Client: My target is a pyridoxamine 5'-phosphate oxidase N-terminal domain-containing protein from Actinomycetes: MAVKVKSFAAIESEFNAFVGAIVYATMVTVDARNRPRTRVLIPIWENVDGTPLGWLATYRTPVKAAHIANNPHTNFSYWTQGNDSVAVDTVAEWVDDLPTKSHVWDLYKRTSPRGAGYNLGNFWHSPADPKLHVLRLTPWRIQVIRGMDLRSRIWQAA

The starting nanobody, numbered sequentially along the chain, is: QVQLQESGGGLVQAGESLRLSCAASGGTSSIKVMGWFRQAPGKEREFVASITWSTGNTYAMDFVKGRFTISRDNSKNTLYLQMNSLKPEDTAVYYCAAVRGIRSLGKPEGWDYWGQGTQVTVSS

How does it sit?

Consultant: Its CDR3 lies against a target helix and neighboring strands. Binder I102 touches target W55 and H103, L105 rests on P99, T100 and H103, S104 and G106 hydrogen-bond to D97, and R100 pairs with D49. Binder CDR2 and framework residues F47 and M61 also meet the helix. All structures and binding effects here are computed estimates that experiments would have to confirm.

Client: What does I102→V do in CDR3?

Consultant: Predicted affinity rises, and this mutant becomes the working design. Valine keeps the contacts with target W55 and H103 and the backbone hydrogen bond to R136. The contacts don't explain the gain, though one carbon fewer may fit more comfortably.

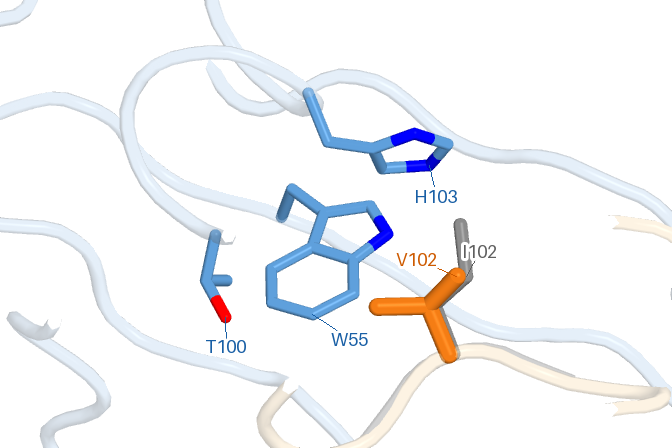
I102→V near target W55, T100 and H103, with the old side chain gray, the new orange and target residues blue. Only one of the repeated predictions is pictured each time, with dashes for its possible hydrogen bonds; the description keeps to bonds found in a majority of the models.

Client: And V102→M?

Consultant: It ranks far lower. Valine sits against target W55 and H103, whereas methionine yields no reliable docking. Its longer, flexible chain may need more room than is available.

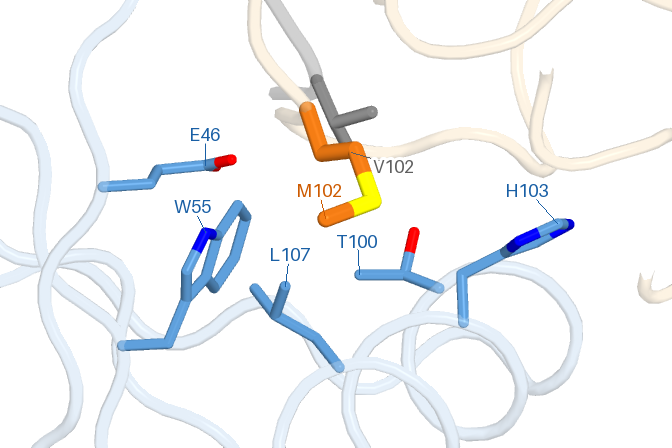
V102→M with target E46, W55, H103 and L107.

Client: What about V102→W?

Consultant: The calculation strongly disfavors it, and again the complex is uncertain. An indole ring is probably too bulky for valine's place beside target W55 and H103.

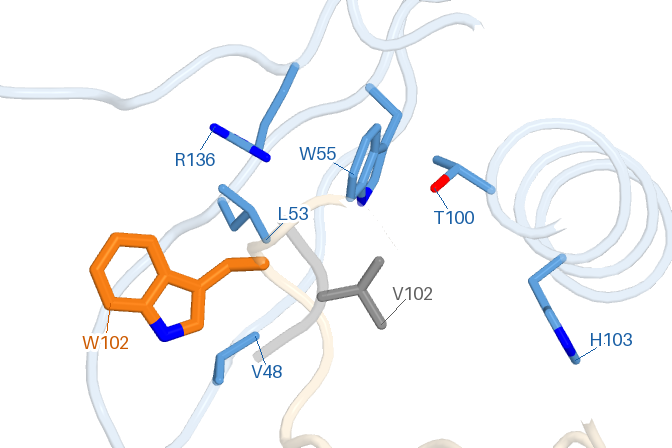
V102→W among target V48, L53, W55, H103 and R136.

Client: Further along CDR3, how does G106→K fare?

Consultant: Predicted affinity falls sharply. Glycine's backbone hydrogen-bonds to target D97, and with lysine the binder has no dependable placement. Although lysine could complement that acid, the loop may need glycine's small size or backbone freedom.

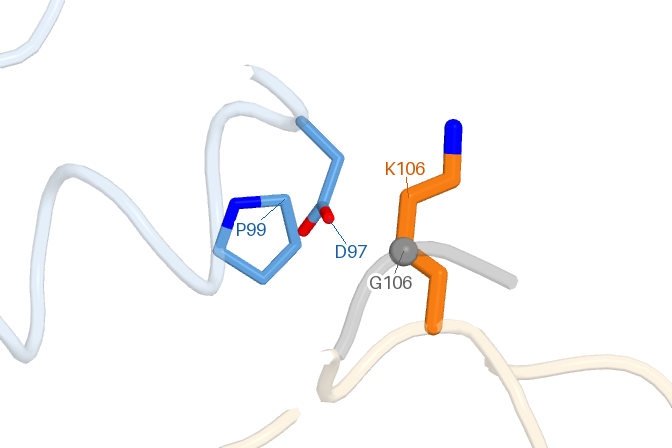
G106→K beside target D97 and P99.

Client: What happens with R103→F, in the same loop?

Consultant: It is inferior by the score. In the working design, arginine forms a salt bridge with target E93 while lying against the similarly charged R136. Phenylalanine touches both but cannot pair with E93, which perhaps costs more than removing the repulsion saves.

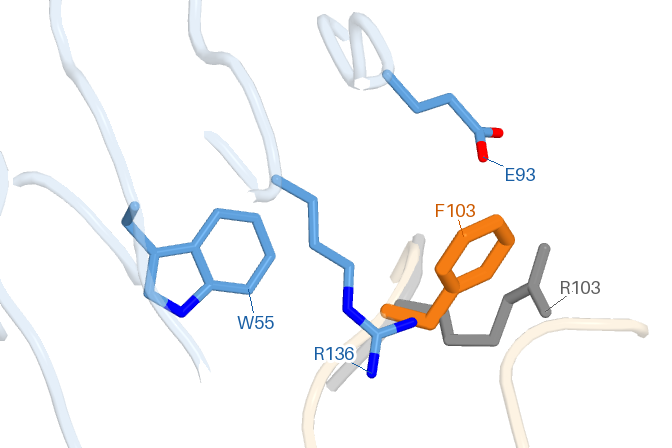
R103→F with target W55, E93 and R136.

Client: And L105→N, also in CDR3?

Consultant: This is expected to reduce affinity greatly. Leucine covers target P99, T100 and H103 and makes a backbone hydrogen bond to T100. Asparagine gives no trustworthy arrangement, plausibly because a polar amide is a poor substitute for that hydrophobic contact.

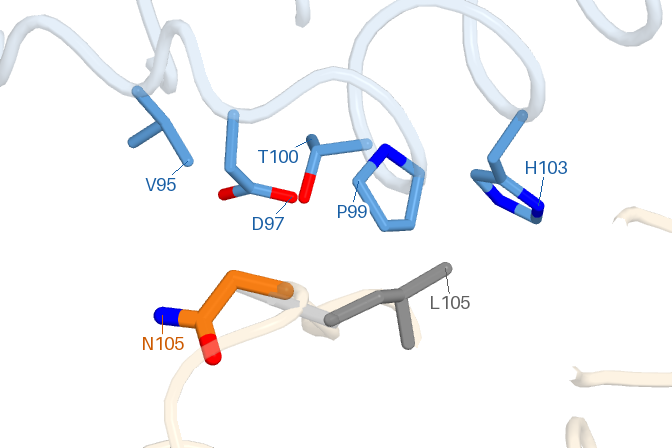
L105→N overlaid on the working design's pose, near target P99, T100 and H103.

Client: How about its neighbor, with S104→Y?

Consultant: That mutant ranks much lower. Serine's hydrogen bond to target D97 gives way to a ring lying against V95 and D97, and binder V102 loses its backbone bond to target R136. The rigid ring may displace the loop.

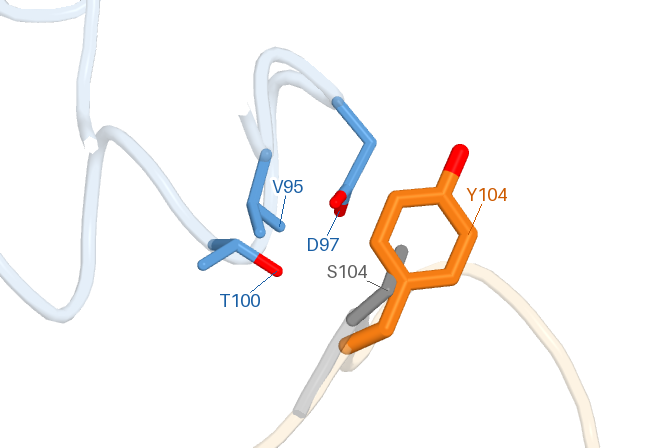
S104→Y beside target V95, D97 and T100.

Client: What does L105→R give?

Consultant: A steep fall in predicted affinity. Leucine's fit against target P99, T100 and H103 gives way to an uncertain complex. A long, charged side chain seems ill suited to this patch.

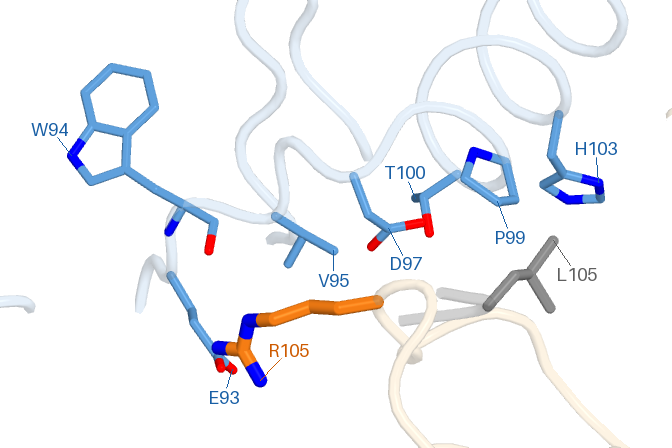
L105→R overlaid on the working design's pose, near target E93, D97, P99, T100 and H103.

Client: And S104→R?

Consultant: The score is essentially unchanged, so serine stays. Arginine gives up the bond to target D97 but forms a salt bridge with E93, hydrogen-bonds to the W94 backbone and touches V95. Binder M61 also loses contact with target P99. Gains and losses appear to cancel.

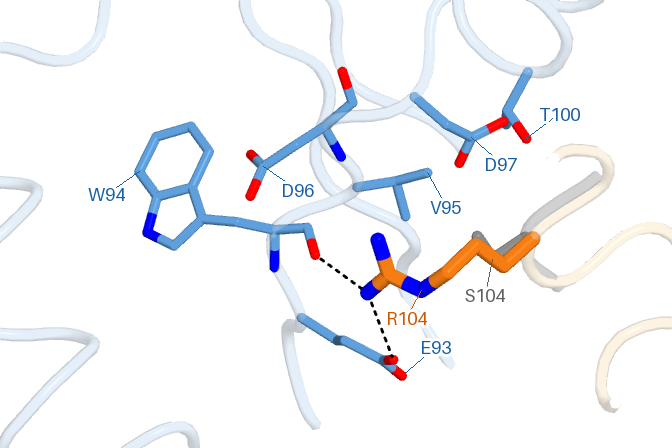
S104→R with target E93, W94, V95 and D97.

Client: In CDR1, what does S30→D do?

Consultant: The calculation disfavors it. Serine only grazes target D49, while aspartate puts a negative charge near that acid, so repulsion is the likely cost.

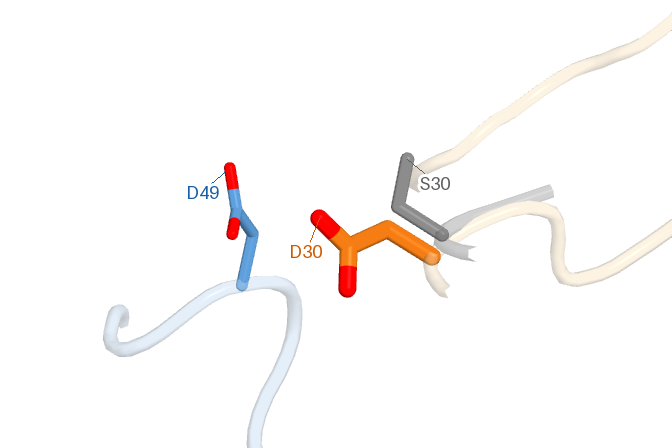
S30→D near target D49.

Client: And Y59→D in CDR2?

Consultant: It is far inferior by the score. Tyrosine lies across target L98, P99 and S102, and with aspartate no convincing binding mode emerges. A short, charged group presumably cannot replace the ring's broad contact with the helix.

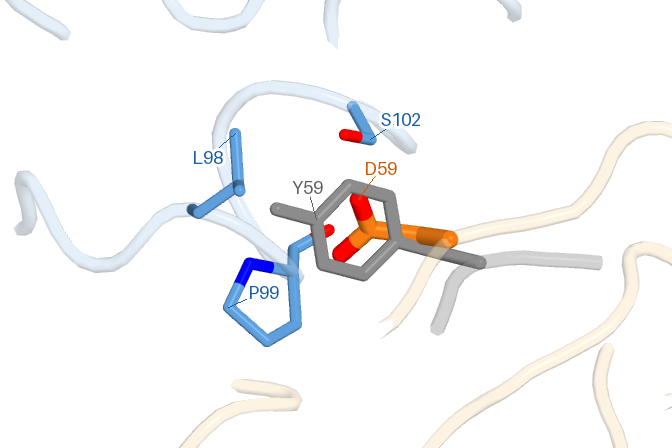
Y59→D facing target L98, P99 and S102.

Client: What about K32→E in CDR1?

Consultant: It is expected to enhance affinity, and joins V102 in the working design. Lysine only brushes target E46, N47 and V48. Glutamate reaches target H103 and hydrogen-bonds to it, which may outweigh having a like charge near E46.

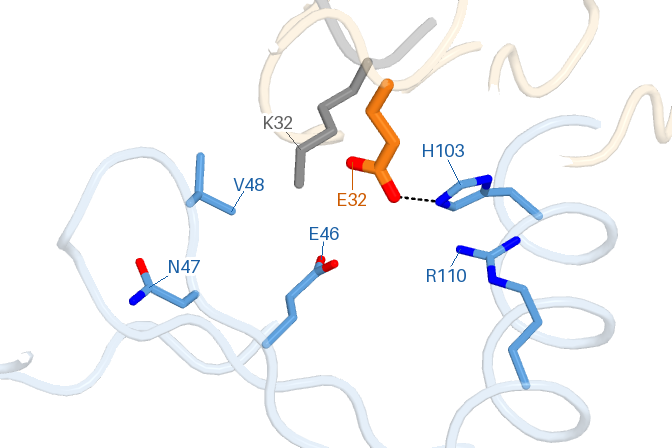
K32→E with target E46, N47, V48, H103 and R110.

Client: Back in CDR3, how does V102→A compare?

Consultant: Predicted affinity falls. Alanine retains target H103 and the backbone bond to R136 but no longer reaches W55, suggesting it is too small. Binder S104 also loses its bond to target D97, while binder R103 gains a backbone bond to T100 and sits near R136's like charge.

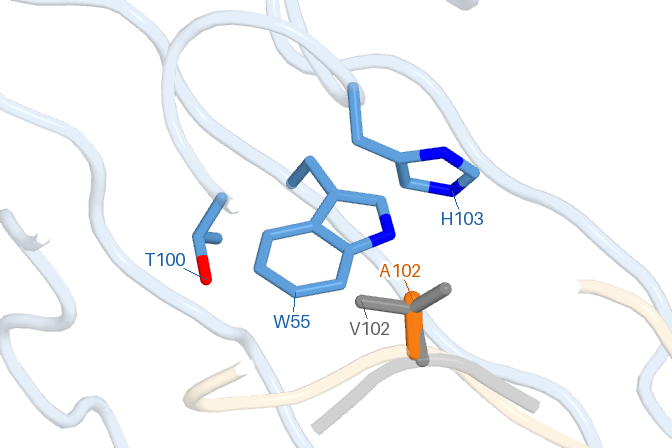
V102→A beside target W55, T100 and H103.

Client: And G101→P, next door?

Consultant: The calculation favors it, so the working design takes up the proline. Glycine scarcely meets target V48, whereas proline's ring rests against it and may also stiffen the loop. Binder E32 loses its hydrogen bond to target H103, so that bond is apparently dispensable here.

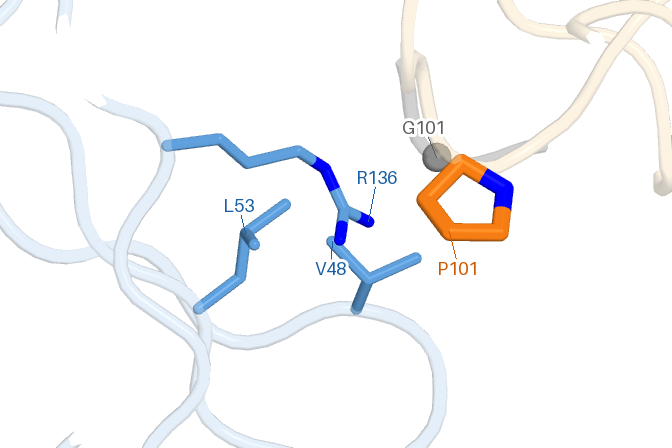
G101→P near target V48, L53 and R136.

Client: What does V102→I do in this background?

Consultant: It ranks lower. Both residues touch target W55 and H103 and bond to R136 through the backbone, so the contacts offer no explanation. The result does agree with the earlier comparison of these two.

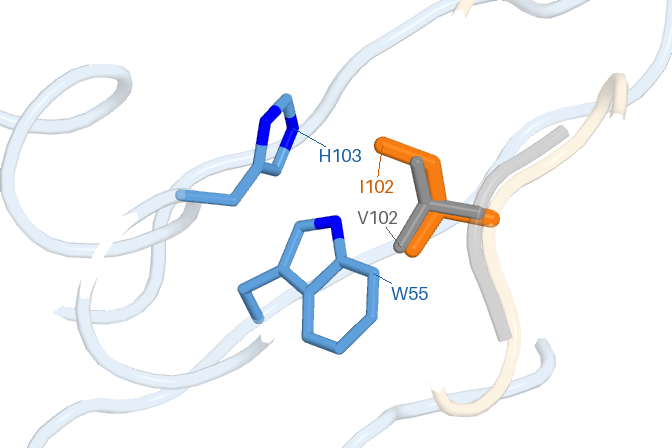
V102→I with target W55 and H103.

Client: And L105→F?

Consultant: Predicted affinity drops a long way, and the docking becomes unreliable. Phenylalanine is hydrophobic too, so leucine's fit against target P99, T100 and H103 probably depends on size and shape as well.

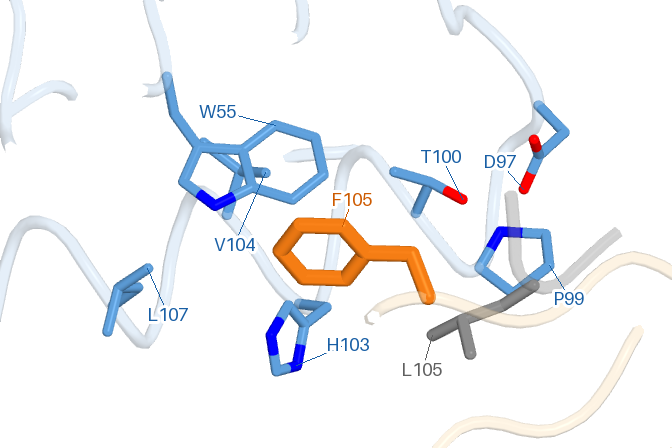
L105→F overlaid on the working design's pose, near target W55, P99, T100, H103 and L107.

Client: Which design comes out best overall?

Consultant: The one carrying the replacements K32→E, G101→P and I102→V. It ranks far higher than the start, with a confidently predicted interface: QVQLQESGGGLVQAGESLRLSCAASGGTSSIEVMGWFRQAPGKEREFVASITWSTGNTYAMDFVKGRFTISRDNSKNTLYLQMNSLKPEDTAVYYCAAVRPVRSLGKPEGWDYWGQGTQVTVSS

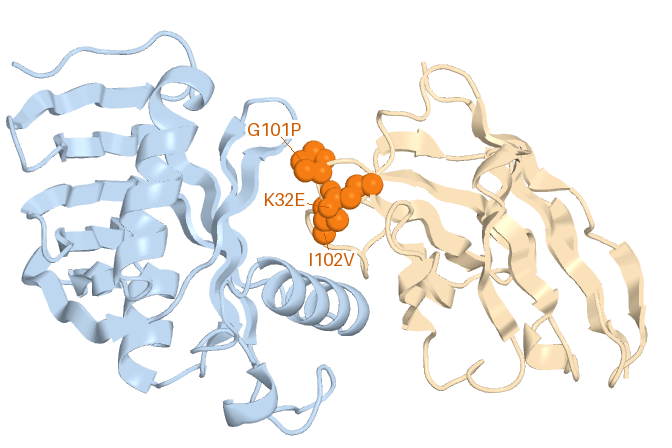
The final complex, with the target pale blue, the binder pale orange and side chains that differ from the start as orange spheres.

Client: So what does this target want from a binder?

Consultant: The predictions favor a closely fitted CDR3: proline at 101 against target V48, valine at 102 against W55 and H103, leucine at 105 on the helix, and glycine at 106 beside D97. They prefer arginine to phenylalanine at binder 103, and accept serine or arginine at 104. Outside CDR3, they favor tyrosine at 59 over target L98, P99 and S102, and glutamate over lysine at 32.

They disfavor side chains larger or smaller than valine at 102, polar, charged or aromatic substitutes at 105, tyrosine at 104, lysine at 106, and aspartate at 59 or at 30, near target D49.